Fitting a nanobody to a DUF2187 family protein

How can a binder cover greasy side chains while accommodating the charges beside them? This site on a DUF2187 family protein from Lysinibacillus poses that problem, with aromatic residues, methionine and leucine lying among glutamates on a helix and nearby strands. Structures and binding outcomes alike are computed here, not measured.

Target sequence: MKKSTRVAKEGDIVAFTRSNFSCEGVVITVRSETVMVELQFEYAEMLGLTNNLTVVNHKNYRILRKSSLSLRDRVS

Starting nanobody: QVQLVESGGGSVQAGGSLRLSCAASGRVSSRSPMAWFRQAPGKERENVAVIRGNGGSTYYAESVKGRFTISRDNAKNTVYLQMNSLKPEDTAVYYCAALVQVPIDSTIPILRPYWGQGTQVTVSS

Backbone model:
């Protein structure tokens, strides 16, 4: 039985899988079953994703860094 | 460690051709997506072409379709950009980029972007 069920918060950096790669991104929205994660622009184009926003189920990511205030600064 | 070394830039007359090379070393493998970007003076850096790993697709910016070809030689760990029918608006610094799975502070590697130093392409009319 997996032990980690912690839900990420907005601004957290999470790791998840896309296109057979372990990717990281910033959580911008938390929903009941999922989070919306923002990738760097270069990742989307180079991985063949439709855009830099992706939805990840809470079971499918790990938290790499917990946010402090960095979410407010991610939109520049 | 990862290194990307570009070569093949230079000056050429409009209508001419150049072939850029990007030799990759370290953790760059045939699975790593690789790309060429360019930046002209006063403009934002733009993606030119992408070659995705393990038989993945290629992508070309609309402005270069039919004129540029990206290719990869996995045995040499090298990516090429064949640039034909060059125009003055192709003048820019061209950058090689790769997404490489590297360990950060865990046992699971994470994709990280790496960039070459850039090579100047100048197309005169």
């Amino acid at each position: 039985m997996k032990k980690s069920t912690r839900v990420a918060k907005e601004g957290d950096i999470v790791a998840f899988t896309r296109s057979n790669f372990s990717c990281e991104g910033v959580v911008i929205t938390v929903r009941s079953e999922t989070v919306m994660v923002e990738l760097q622009f270069e990742y989307a184009e180079m991985l063949g994703l439709t855009n830099n926003l992706t939805v990840v189920n809470h079971k499918n990511y790990r938290i790499l860094r917990k946010s402090s205030l960095s979410l407010r600064d991610r939109v520049s | 460690q990862v290194q990307l070394v570009e070569s093949g830039g230079g000056s050429v007359q409009a209508g001419g051709s150049l072939r850029l090379s990007c030799a990759a070393s370290g953790r760059v493998s045939s699975r790593s997506p690789m790309a060429w970007f360019r930046q002209a003076p006063g403009k934002e850096r733009e993606n030119v072409a992408v070659i995705r790993g393990n038989g993945g697709s290629t992508y070309y910016a609309e402005s270069v379709k039919g004129r540029f070809t990206i290719s990869r030689d996995n045995a040499k760990n090298t990516v090429y950009l064949q640039m034909n029918s060059l125009k003055p608006e192709d003048t820019a610094v061209y950058y090689c980029a790769a997404l490489v799975q590297v360990p950060i502070d865990s046992t699971i590697p994470i994709l990280r972007p790496y960039w070459g130093q850039g090579t100047q392409v100048t197309v005169s009319s």

Numbering is sequential along each chain, with no antibody scheme. The nanobody initially surrounds the target's helical M46 with P33, A35, V50 and L99, while its CDR3 loop reaches the target strand around S22. All replacements are in the binder, and each variant is compared with the template, the best design up to that point.

Is M34S+T107Y+P109S predicted to bind better than, worse than or the same as the starting design? Better, and it becomes the template. CDR1 position 34 only grazes target M46 before and after, as CDR3 position 109 does target S22, and neither residue at 107 makes a lasting contact. Framework F37 and W115 gain contact with target F41 while a few other contacts lapse, but no single replacement can be credited from this comparison.

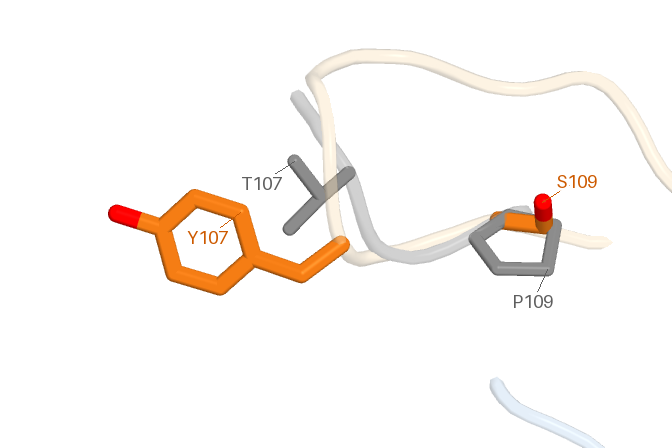
T107Y and P109S, with no target residue near enough to draw; close-ups show old side chains in gray, new ones in orange and target residues in blue. The close-ups each come from a single predicted structure, whose polar contacts are dashed; the text follows the consensus of the predictions, so the two can differ.

What is the expected affinity change for S34M? A decrease, so serine stays. Either residue just brushes target M46, but binder W115 loses target F41. This reversal isolates a benefit of serine, perhaps through how the neighboring binder residues settle.

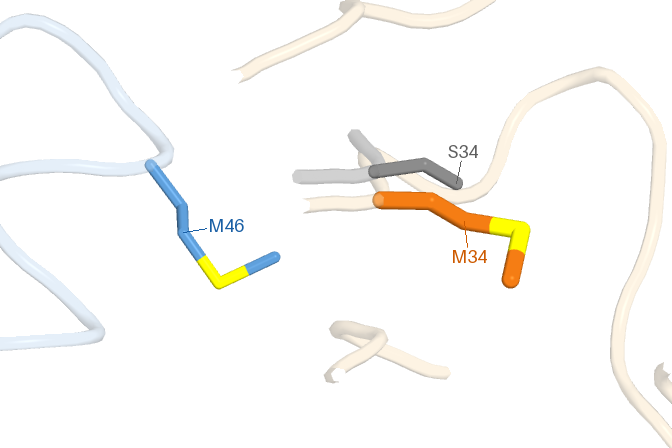
S34M with target M46.

How does A35V compare with the template? It probably underperforms in binding. Both CDR1 side chains rest against target M46, but with valine, binder A97 loses that methionine and W115 loses target F41, although binder R52 gains contacts. The extra methyl groups may crowd the space around M46.

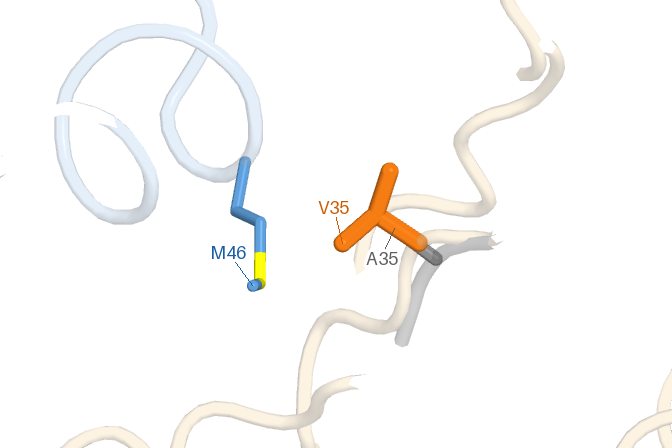
A35V with target M46, the old binder laid onto the new pose.

Is D105G+I108V+S109F better, worse or the same in predicted binding? Worse. Glycine gives up the salt bridge from binder D105 to target R62, while positions 108 and 109 remain at the fringe of target R62 and S22. The lost charge pair is a plausible cause, though it is not tested alone.

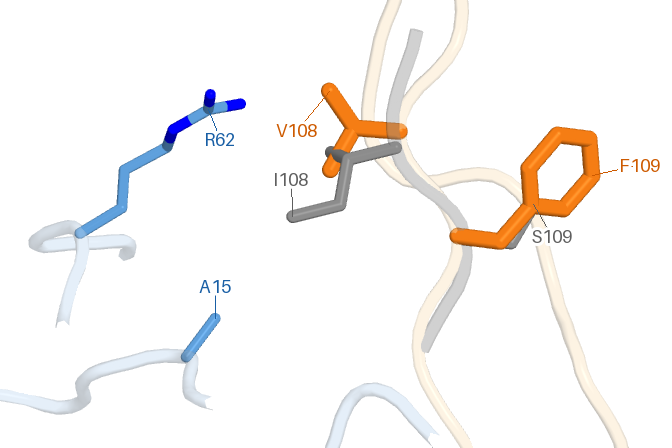
I108V and S109F with target A15 and R62.

What affinity change is expected from A97W? A large decrease. Binder A97, at the base of CDR3, lies against target M46, and with tryptophan the complex cannot be placed reliably. The indole ring probably needs room that the methionine occupies.

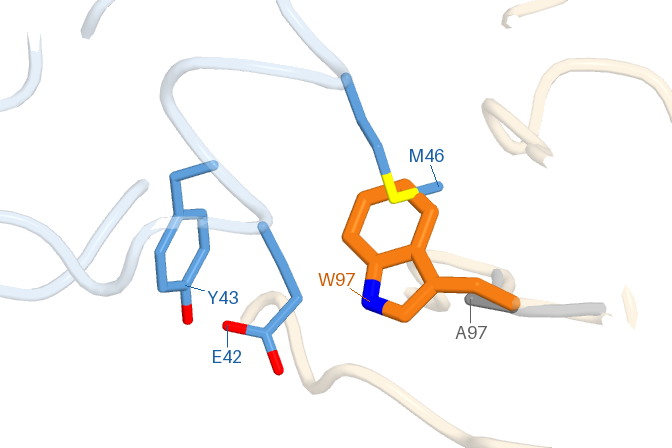
A97W with target E42, Y43 and M46, the variant laid onto the earlier design's pose.

How does P113L fare against the template? It is predicted to outperform it by a wide margin and takes its place. In CDR3, proline contacts target E42, whereas leucine reaches M46, a suitable nonpolar partner. Binder R45 gains a salt bridge to target E42, and S109 a backbone hydrogen bond to target S22, although the F41 contacts and W115's hydrogen bond to E42 go. Leucine may both cover the methionine and let the loop settle differently.

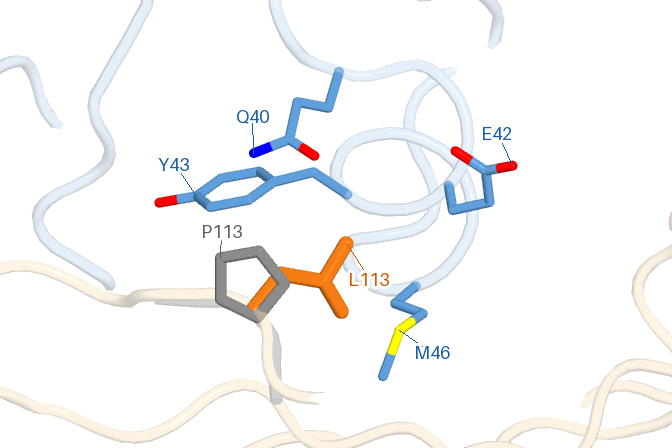
P113L with target Q40, E42, Y43 and M46.

Is modelled binding better, worse or the same with I110M? Much worse. The CDR3 isoleucine lies over target S22, E24 and L64; methionine keeps the first two and trades L64 for A15 and C23. Binder R112 loses its salt bridge to target E24, suggesting that the longer, more flexible chain unsettles this stretch.

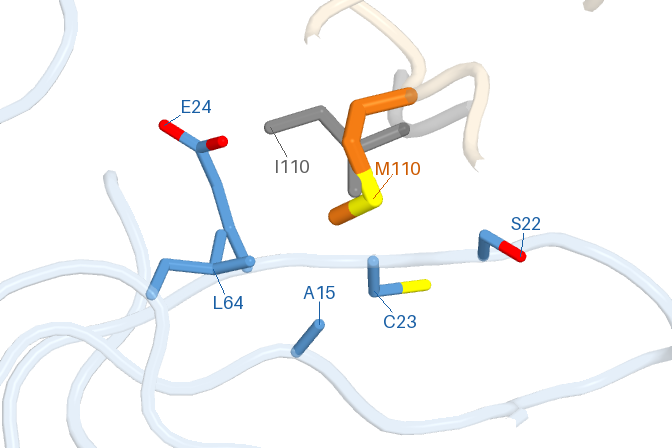
I110M with target A15, S22, C23, E24 and L64.

What should happen to affinity with L99I+I110H+R112Y? A steep predicted fall, with no dependable model of the complex. In the template, binder L99 nestles against target Y43, M46 and L47, I110 covers the strand, and R112 pairs with target E24. Nonpolar shape and charge change together, so their costs cannot be separated.

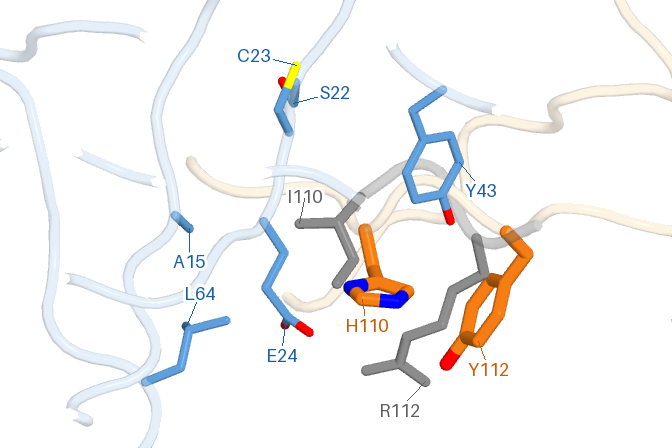
I110H and R112Y with target A15, S22, C23, E24, Y43 and L64.

How does L113I measure up? It probably matches the template in binding, and leucine is retained. Isoleucine also meets target M46, though the hydrogen bond from binder S109 to target S22 disappears. Either branching pattern seems acceptable at this size.

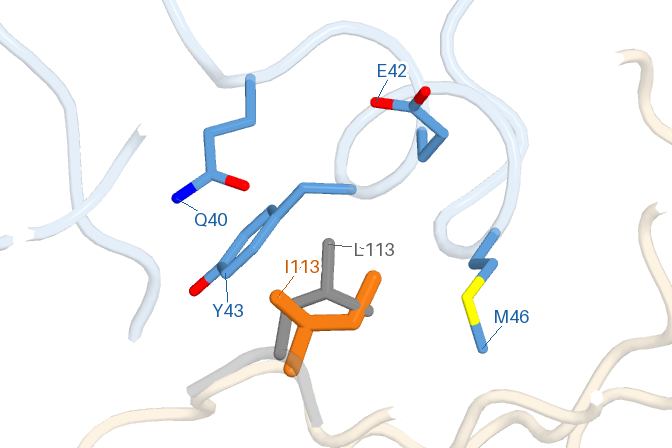
L113I with target Q40, E42, Y43 and M46.

Is V28I+S109P expected to bind better, worse or the same? Better, and both replacements carry forward. CDR1 position 28 has no stable target contact either way, and proline exchanges the backbone hydrogen bond to target S22 for a glancing touch. The contacts do not explain the gain; proline might stiffen CDR3, but neither replacement is isolated.

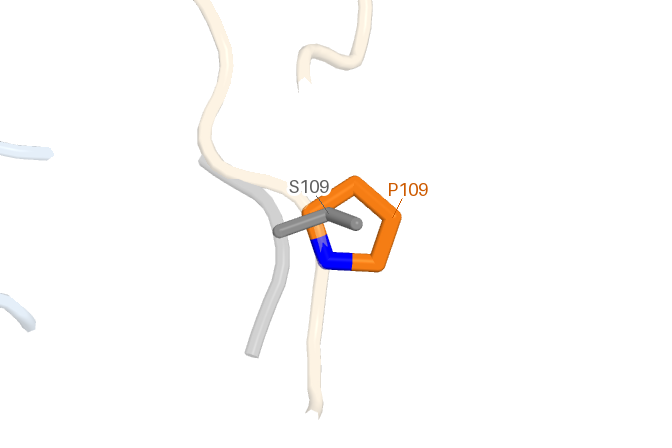
S109P, with no target residue near enough to draw.

What is the expected affinity change for S34M+L99I+P109G? A large decrease, and the binding arrangement becomes uncertain. S34M is already unfavorable alone in an earlier template. Isoleucine at 99 also moves a branch toward the backbone beside the target helix, and glycine may loosen the loop near target S22, so any of the three could contribute.

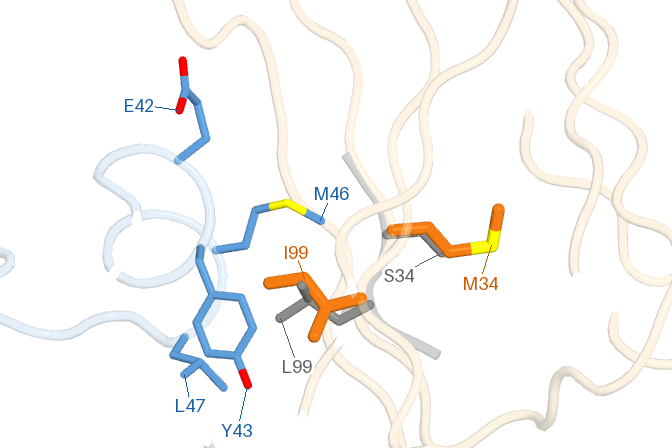
L99I and S34M with target E42, Y43, M46 and L47, the variant laid onto the earlier design's pose.

How does L111I+L113A compare with the template? It probably binds far less well, and no reliable placement emerges. Binder L111 normally sits against target F21 and Y43, with its backbone hydrogen-bonded to Y43 and to the backbone of S22. In this template, L113 only skims target Q40, E42, Y43 and M46. Reshaping one leucine while shortening the other may undermine the loop's seating.

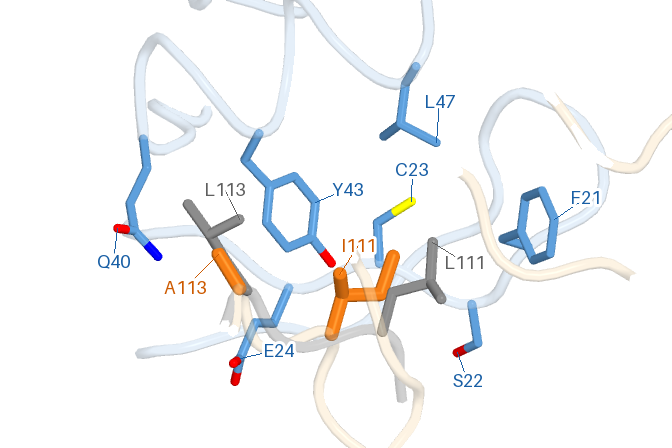
L111I and L113A with target F21, S22, C23, E24, Q40, Y43 and L47, the variant laid onto the earlier design's pose.

Is L113A alone better, worse or the same for predicted binding? Far worse, even though alanine contacts target Y43 and makes a backbone hydrogen bond to it. Since leucine and isoleucine both do well here, and proline and alanine do not, a larger aliphatic side chain probably fills space beside the helix that matters more than leucine's light contacts suggest.

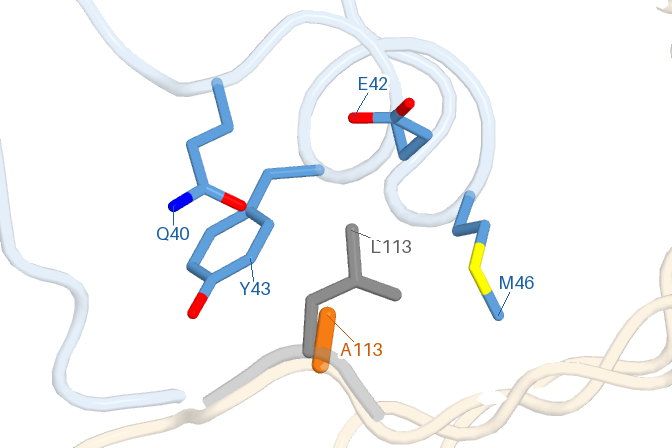
L113A with target Q40, E42, Y43 and M46.

What affinity change is expected for I110L? A large decrease. Isoleucine in this template leans on target E24, while leucine also reaches S22, C23 and L64, so the broader contact does not explain the result. As methionine also fares badly, isoleucine's branch next to the backbone may help hold the loop in shape.

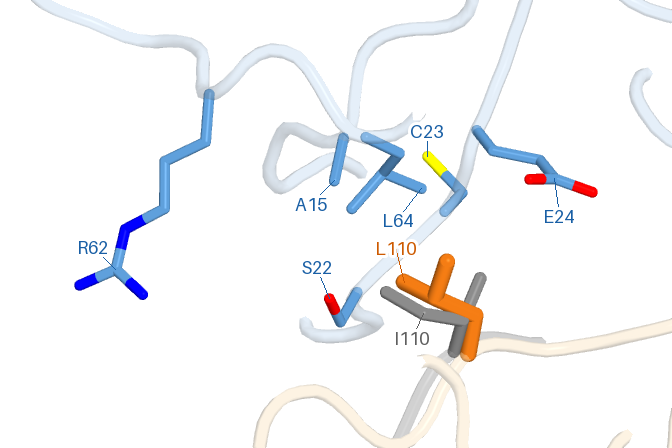
I110L with target A15, S22, C23, E24, R62 and L64.

How does D105N+L111I fare? It is predicted to fall far short of the template, with no trustworthy bound structure. Asparagine removes the charge that pairs with target R62, and isoleucine reshapes the side chain against target F21 and Y43. Both variants containing L111I suffer badly, but each carries another potentially costly replacement.

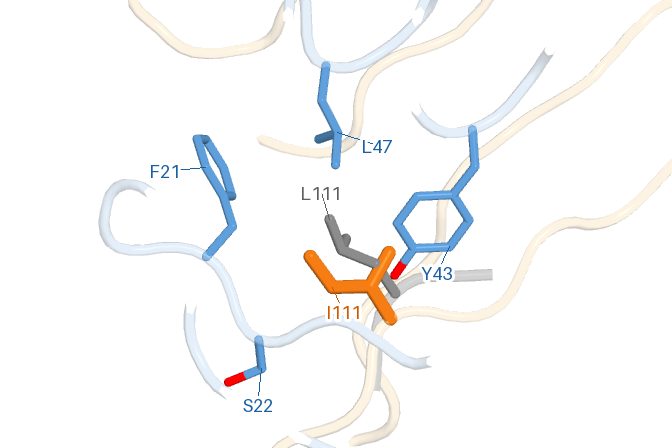
L111I with target F21, S22, Y43 and L47.

Is L99V+L113I expected to bind better, worse or the same? Much worse, and its position on the target is unresolved. L113I is neutral in an earlier template, so suspicion falls on L99V. Valine probably lacks leucine's reach toward target Y43, M46 and L47, although it is not tested alone.

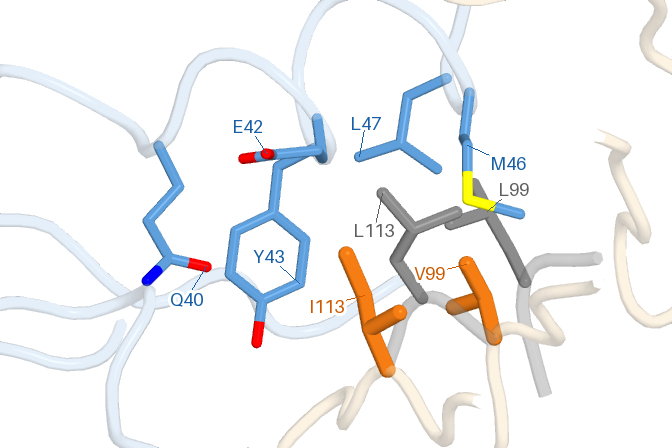
L113I and L99V with target Q40, E42, Y43, M46 and L47.

The best design overall carries V28I+M34S+T107Y+P113L, with the original proline restored at 109. It is predicted to bind far better than the start, and its interface is modelled with confidence.

Final sequence: QVQLVESGGGSVQAGGSLRLSCAASGRISSRSPSAWFRQAPGKERENVAVIRGNGGSTYYAESVKGRFTISRDNAKNTVYLQMNSLKPEDTAVYYCAALVQVPIDSYIPILRLYWGQGTQVTVSS

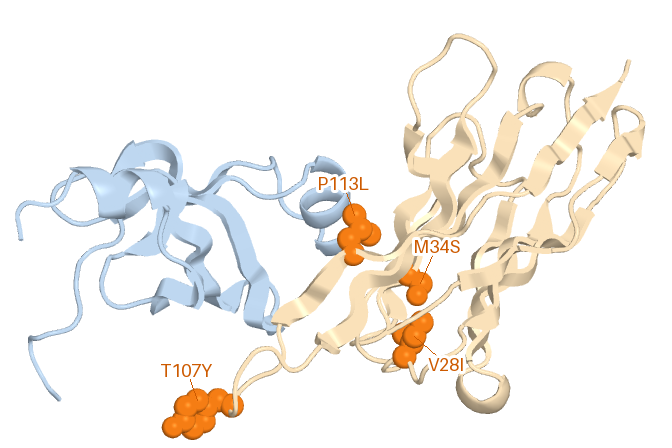
The final complex, with the target in pale blue, the binder in pale orange and side chains that differ from the start as orange spheres.

What does this target want from a binder? The predictions favor a close nonpolar fit around target M46: small alanines at binder positions 35 and 97, alongside P33, F37, V50 and L99, with leucine or isoleucine at 113 and serine rather than methionine at 34. Along the target strand, they favor isoleucine at 110. The best design also keeps binder L111 against target F21 and Y43, R52 hydrogen-bonded to the helix backbone, and salt bridges from D105 to target R62 and from R112 to target E24, though none of these is tested singly.

The predictions argue against added bulk at 35 or 97, alanine or proline at 113, and leucine or methionine at 110. Less directly, they discourage replacing the leucines at 99 and 111 or removing the paired charges. At this site, the shape of a side chain appears to matter more than how many target residues it touches.